# Side-chain preferences of a minibinder against an S-(hydroxymethyl)glutathione synthase superfamily protein

The starting design is a 78-residue minibinder whose two helices lie across a surface made mostly of loops. Its target is a gammaproteobacterial protein of the S-(hydroxymethyl)glutathione synthase superfamily, or possibly one domain of it. All structures and binding effects described here are computed, not measured, and may be mistaken.

Target sequence: MKGSCLCGAIQYEVNQFSGNIYQCHCKLCRVQGGSSSNSGAIVPLNDLVWIKGQPKTWVKDTGFTSSFCDNCGAPVPNRLRGLEYFWVPVGCLDGDSFKVVANIYLDSKASWSTVSSDGDCYEQRPEIDELISMLIGGRHA

Starting binder sequence: GGEEEEAEEEEEELSKASRALWGIQHDLQLRMEKAEERAAAGEDPAAAMREFFAAKRIFDEIDEILEEIIERRVELRQ

Backbone model:
């Protein structure tokens, strides 16, 4: 599945994408996305291939990371700090047949937002291993 | 091979540790953001900033641990 920024200067491909996505309602994700939530996927490093361009990255002093196209401002994938996974902004992918499997940080949800009851709902978050398993389609050993 | 199997087990354990530590860092990050919001609102700003830097210190220590884990995992794959 292909993805890009708005202007096309950054292009990438996600191989073996599960189609599972999550929505994070924490304040940081709401600010980063400029919206009621930020919708993402998590994919292994080896499943993402950069086709064109190079992201610009900004890191807040709290460690929060934004990667984006410095020509058009659109978000692009960024590596999860210290992990062998990319976070992927799913709105930038060239498909829309995705399933929301989790809503996290509902205790920080915007009061003007309505959340579908599809997927698991968390006031905060599940264990990170569990979230990653849900998003990549992994199985308990 | 016993040495290859032991290396694969250690690598997997380190991978699990990294994911758990990442989750703790995320929690600390949210604590730091809430402390900044309280300080900006004038809600006991000195105490709020003490909480911020306490959480940041732990966050940075975890970064060092994650770097060591990454280096060890690279060694295990050679």
């Amino acid at each position: 599945m292909k993805g890009s920024c708005l202007c096309g200067a950054i292009q990438y491909e996600v191989n073996q994408f599960s189609g599972n996505i999550y929505q994070c309602h924490c304040k940081l994700c709401r600010v980063q996305g400029g919206s009621s939530s930020n919708s993402g996927a998590i994919v292994p490093l080896n499943d993402l291939v950069w086709i064109k361009g190079q992201p610009k990255t900004w890191v807040k002093d709290t460690g929060f990371t934004s990667s984006f196209c410095d020509n058009c401002g659109a978000p692009v994938p960024n590596r999860l700090r210290g992990l062998e996974y990319f976070w992927v902004p799913v709105g930038c992918l060239d498909g829309d047949s995705f399933k929301v499997v989790a809503n996290i940080y509902l205790d920080s949800k915007a009061s003007w937002s309505t959340v579908s009851s599809d997927g698991d709902c968390y006031e905060q978050r599940p264990e990170i291993d569990e979230l990653i398993s849900m998003l990549i389609g992994g199985r308990h050993a | 091979g016993g040495e290859e199997e032991e290396a694969e087990e250690e690598e997997e354990e380190l991978s699990k540790a990294s994911r758990a530590l990442w989750g703790i860092q995320h929690d600390l990050q949210l604590r730091m953001e809430k402390a900044e919001e309280r300080a900006a609102a004038g809600e006991d700003p000195a105490a709020a900033m003490r909480e911020f830097f306490a959480a940041k210190r732990i966050f940075d220590e975890i970064d060092e641990i994650l770097e060591e884990i990454i280096e060890r995992r690279v060694e295990l794959r050679q």

Binder helix 1 runs from the target helix bearing Ile128, Asp129 and Ile132, past target Arg125 and Tyr105, to target Leu28, Lys60 and Thr62. Binder helix 2 returns along target Thr62, Gly63 and the loop from Arg81 to Glu84. Each variant is made from, and compared with, the baseline, meaning the best design so far. Changes always refer to binder residues.

## The surface around target Lys60 and Thr62

The first variant is Q29M/E36A, in helix 1. Gln29 only grazes target Leu28, Thr62, Gly63 and Phe64, while Glu36 pairs with target Lys60 but lies near the like-charged Asp61. The changes are expected to strengthen the complex, and the variant becomes the baseline.

Met29 settles against target Leu28, Thr62 and Phe64, Ala36 makes no lasting contact, and binder Leu30 leaves target Leu28. A flexible nonpolar chain plausibly suits this greasy patch better than an amide, and removing Glu36 may relieve repulsion. Neither contribution is isolated.

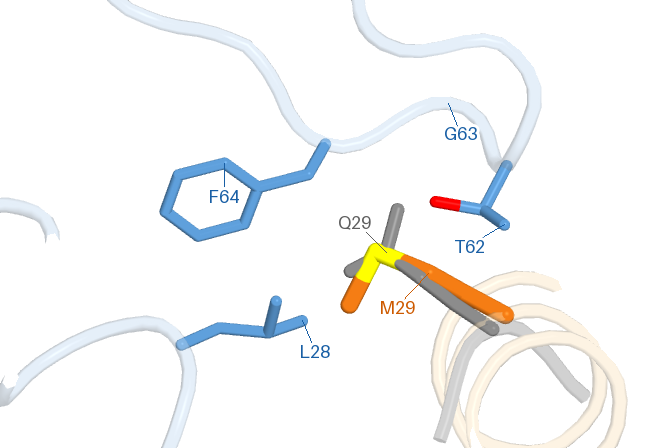
Q29M beside target Leu28, Thr62, Gly63 and Phe64, with the old side chain gray, the new one orange and target residues blue. The close-ups each come from a single predicted structure, whose polar contacts are dashed; the description keeps to bonds found in a majority of the models.

M32S/R77N alters both helices. Met32 rests on target Thr62, and Arg77 forms a salt bridge with target Glu84. The variant is predicted to bind less well than the baseline and is dropped.

Ser32 still touches Thr62, but Asn77 has no steady partner, and binder Trp22 and Phe59 both slip off target Arg81. Either the smaller side chain at 32 or the lost charge at 77 could be responsible.

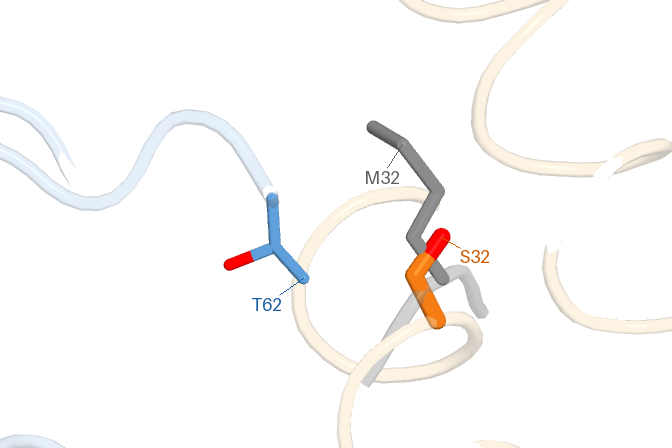
M32S beside target Thr62.

## Target Tyr105 and Glu84

L30K replaces a helix 1 leucine that now leans on target Tyr105. The change is computed to be roughly neutral and is not kept.

Lys30 also lies against Tyr105, probably because its methylene groups can stand in for leucine. Elsewhere, binder His26 loses its packing with that ring, and binder Lys56 gains a hydrogen bond to the backbone of target Asp61.

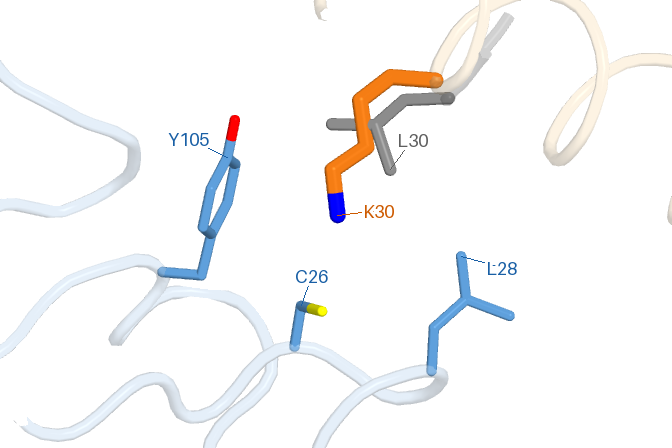
L30K with target Cys26, Leu28 and Tyr105.

L30F puts an aromatic ring in place of the same leucine beside target Tyr105. The predicted result is an improvement, and Phe30 enters the baseline.

The ring reaches target Cys26 as well as Tyr105, and binder Leu66 comes to rest on target Gly82. A broad, rigid side chain probably covers the cysteine and tyrosine more fully than leucine or lysine can.

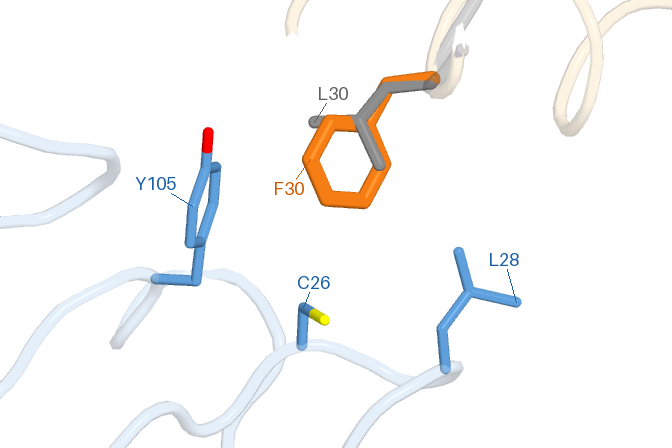
L30F with target Cys26, Leu28 and Tyr105.

In helix 2, R73K replaces an arginine that both lies against target Glu84 and pairs with its charge. This is expected to leave the complex about as stable, so Arg73 stays.

Lys73 keeps the salt bridge without the packing, suggesting that either positive side chain can serve here.

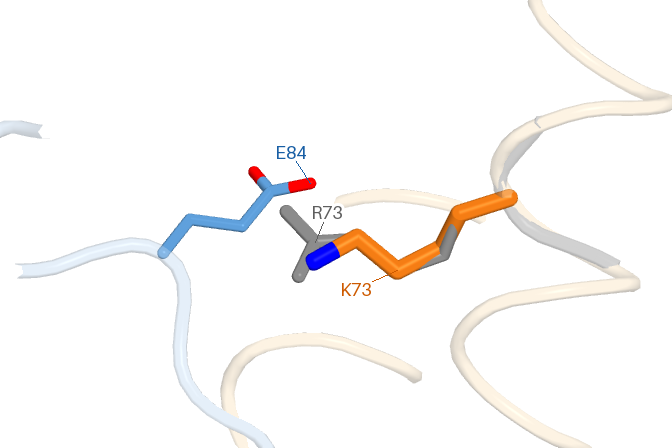
R73K beside target Glu84.

F30N exchanges the ring spanning target Cys26 and Tyr105 for a small amide. The variant is modelled as a poorer binder and is set aside.

Asn30 still touches both residues, but its neighbors rearrange. Binder Asp27 replaces His26 as the hydrogen-bond partner of Tyr105, and binder Met29 leaves target Leu28 and Thr62. Touching the same residues appears insufficient without the ring's large nonpolar face.

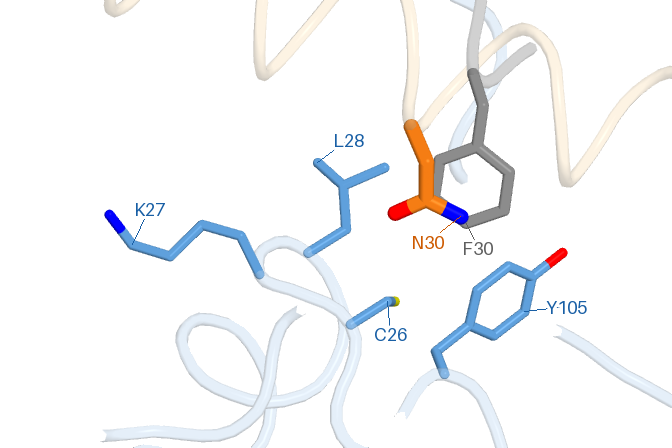
F30N with target Cys26, Lys27, Leu28 and Tyr105.

## Along helix 1 and away from the interface

R19I/E33M replaces two charged residues of helix 1. Arg19 forms a salt bridge with target Asp129 and touches Leu83, Ile132 and His140. Glu33 lies against target Leu28, pairs with Lys60 and hydrogen-bonds to Thr62. The variant is probably a far worse binder, by prediction, and is discarded.

Ile19 contacts target Leu83, Ile128, Asp129 and Ile132, while Met33 turns to target Lys27 and Leu28, away from Lys60 and Thr62. Both salt bridges disappear, as does the hydrogen bond to Thr62. Nonpolar contact seems a poor substitute, although this variant cannot apportion the loss.

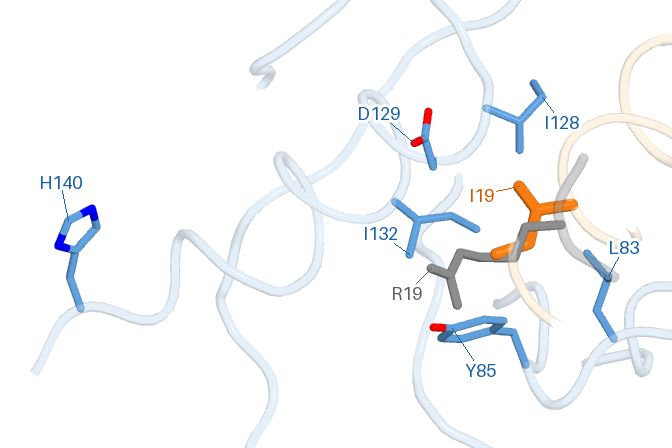
R19I with target Leu83, Tyr85, Ile128, Asp129, Ile132 and His140.

E68A shortens a helix 2 glutamate that has no persistent contact with the target. No real change in binding is predicted, and the baseline stands.

Ala68 is equally remote, which probably explains the tolerance. Binder Arg19 gains a hydrogen bond to target His140, without evident benefit.

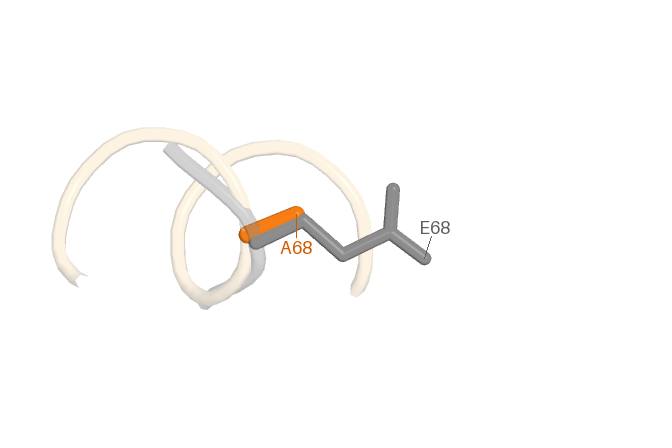
E68A, with no target residue near enough to be drawn.

S18E/F30M changes Ser18, which brushes target Gly82 and Leu83, together with the ring resting on target Cys26 and Tyr105. The pair is expected to weaken the complex greatly and is not adopted.

Glu18 remains peripheral, whereas Met30 keeps Cys26 but loses Tyr105. Binder Phe59 and Leu66 also leave target Gly63 and Gly82, respectively. A cost from removing the ring would fit the other variants at 30, but the new charge at 18 may contribute.

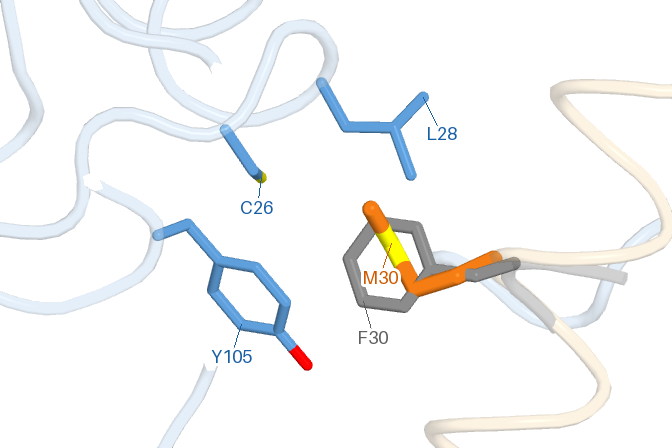
F30M with target Cys26, Leu28 and Tyr105.

## The target helix at Asp129 and the loop at Arg81

R19E reverses the charge of the arginine paired with target Asp129. The variant is predicted to bind about as well as the baseline, which retains Arg19.

Glu19 still touches target Leu83, Asp129 and Ile132 and gains a hydrogen bond to Tyr85, while binder Trp22 bonds to the backbone of target Arg81. These bonds may compensate, or the salt bridge may be worth little. This tolerance points toward Glu33 as the larger loss in R19I/E33M, though isoleucine was not tested alone.

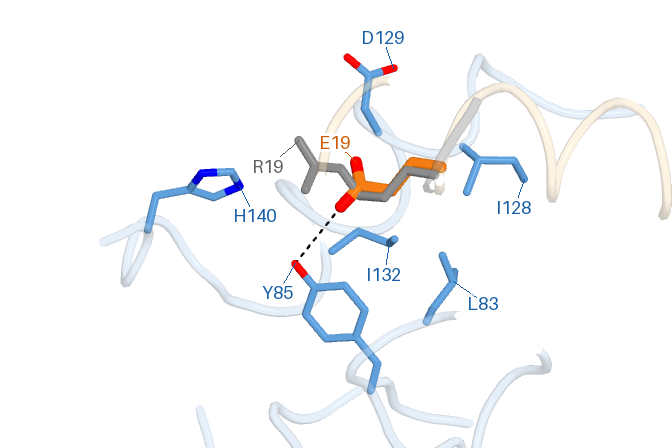
R19E with target Leu83, Tyr85, Ile128, Asp129, Ile132 and His140.

G23V adds a side chain in helix 1 where the glycine backbone hydrogen-bonds to target Arg125. The modelled effect is about neutral, and Gly23 remains.

Val23 meets target Ile128, but the backbone bond is lost, and binder Trp22 and His26 lose packing with target Leu80 and Tyr105, respectively. Gains and losses may cancel.

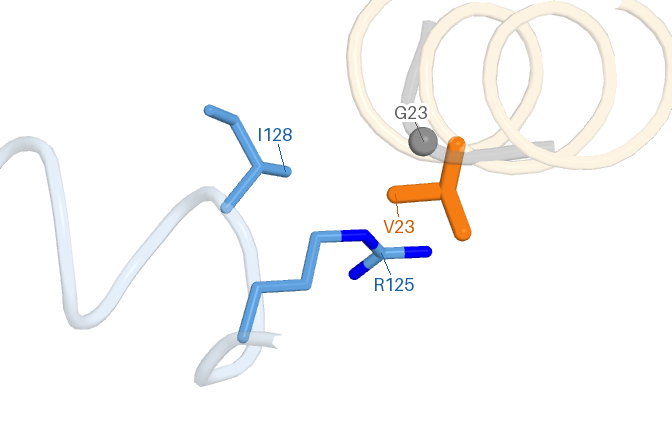
G23V with target Arg125 and Ile128.

R19N/H26M replaces the arginine at target Asp129 and the histidine that leans on and hydrogen-bonds to target Tyr105. With both introduced, binding is predicted to improve, giving a new baseline.

Asn19 hydrogen-bonds to Asp129 and touches target Ile128, while Met26 lies against Tyr105 without a polar bond. Binder Lys16 reaches Asp129, and Trp22 trades packing on target Arg81 for a bond to its backbone. The shorter residue at 19 may allow a closer fit, and methionine may suit the tyrosine ring, but their effects cannot be separated.

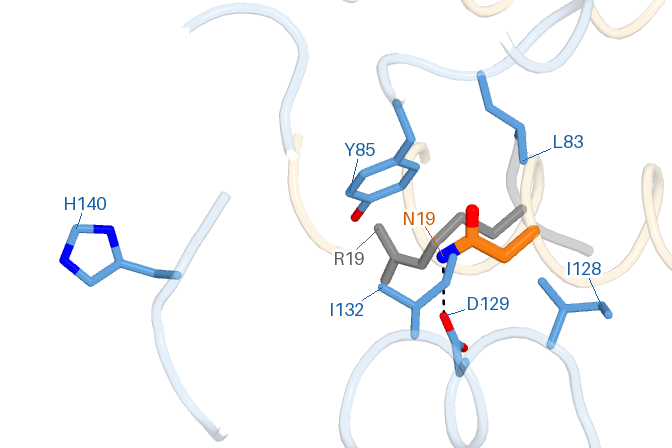
R19N with target Leu83, Tyr85, Ile128, Asp129, Ile132 and His140.

S18A removes the hydroxyl of the serine that skims target Gly82 and Leu83. The complex is expected to be essentially unaffected, and the change is not carried forward.

Ala18 is just as marginal, so the hydroxyl seems dispensable.

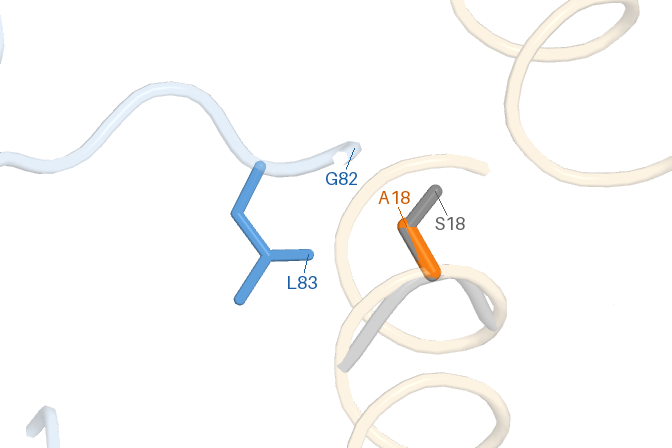
S18A with target Gly82 and Leu83.

F59E/L66E introduces two acids into helix 2, where Phe59 covers target Gly63 and Arg81 and Leu66 covers Gly82. The variant is computed to be a weaker binder and is dropped.

Glu59 forms a salt bridge with Arg81 but gives up the ring's packing, and Glu66 stays against Gly82. Binder Lys16 and Asn19 also lose target Asp129. Glycines expose flat backbone that nonpolar groups can cover cheaply, whereas a carboxylate must shed water to sit there. The new salt bridge may not repay that cost.

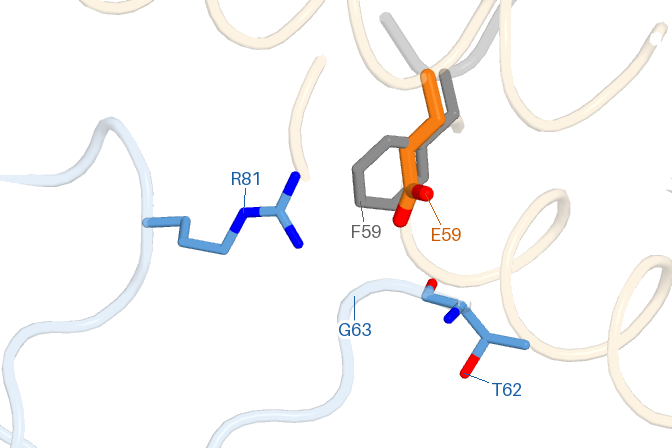
F59E with target Thr62, Gly63 and Arg81.

## The two ends of the binding surface

N19R/W22V restores arginine in place of the asparagine bonded to target Asp129. It also replaces Trp22, which nestles among target Leu80, Leu83 and Ile128 and bonds to the Arg81 backbone. The prediction is a poorer binder, so the baseline is retained.

Arg19 recovers its salt bridge, but Val22 reaches only Leu83. Valine can neither fill the indole's space nor donate its hydrogen bond. This is a likely cause, although reversing the earlier change at 19 may also matter.

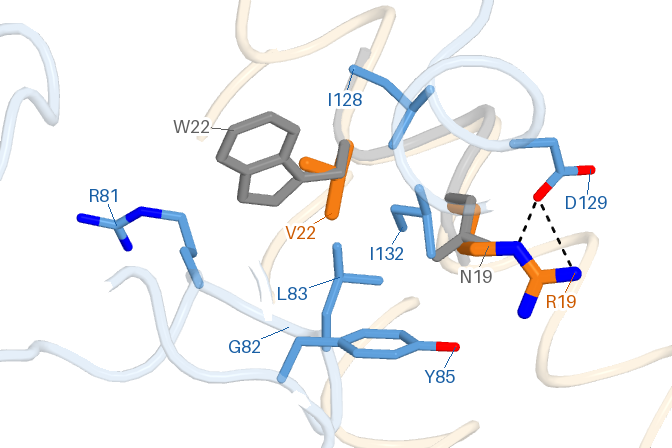
N19R/W22V with target Arg81, Gly82, Leu83, Tyr85, Ile128, Asp129 and Ile132.

E33M/R77K replaces the glutamate engaging target Leu28, Lys60 and Thr62, and the arginine paired with target Glu84. Binding is predicted to be severely impaired, and the variant is not kept.

Lys77 preserves its salt bridge, whereas Met33 again abandons Lys60 and Thr62 for target Lys27 and Leu28. Both variants containing E33M show large predicted losses with different accompanying changes. This strongly implicates the polar bonds of Glu33, though it was never changed alone.

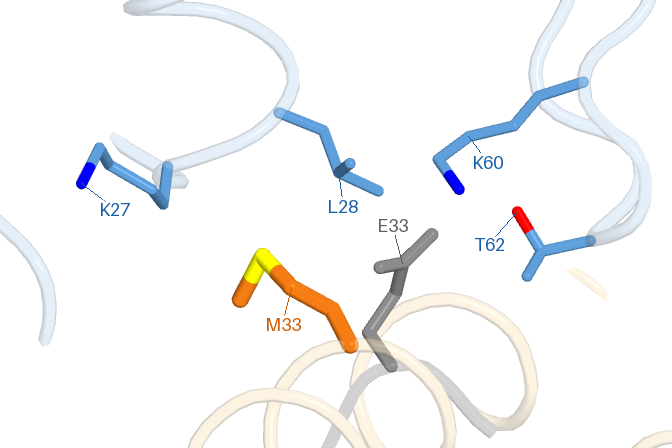
E33M with target Lys27, Leu28, Lys60 and Thr62.

## What the target favors

The best design is R19N/H26M/Q29M/L30F/E36A. It is predicted to bind far better than the starting design, and its interface is modelled with confidence.

Final binder sequence: GGEEEEAEEEEEELSKASNALWGIQMDLMFRMEKAAERAAAGEDPAAAMREFFAAKRIFDEIDEILEEIIERRVELRQ

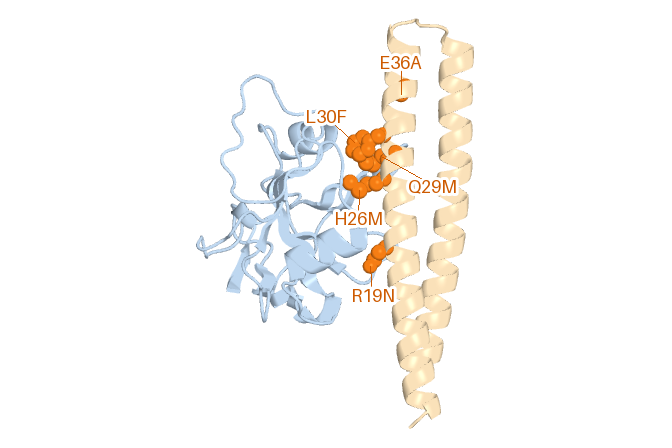
The final complex, with the target pale blue, the binder pale orange and side chains that differ from the start as orange spheres.

The predictions favor a largely nonpolar face on binder helix 1, held by well-placed polar groups. The best-supported features are an aromatic ring at 30, across target Cys26 and Tyr105, and a glutamate at 33, engaging target Lys60 and Thr62. Paired changes also support Trp22 among target Leu80, Leu83 and Ile128, Met29 against target Leu28 and Phe64, and Met26 on target Tyr105. Position 19 accepts polar side chains of either charge, and asparagine there belongs to the best combination.

On helix 2, the predictions favor nonpolar residues at 59 and 66 over the target's glycines, and positive charges at 73 and probably 77 facing target Glu84. Alanine at 18 or 68 and valine at 23 make little difference. The changes to avoid are methionine at 33, a small polar residue at 30 and, less certainly, a smaller residue at 22 or acids at 59 and 66 together.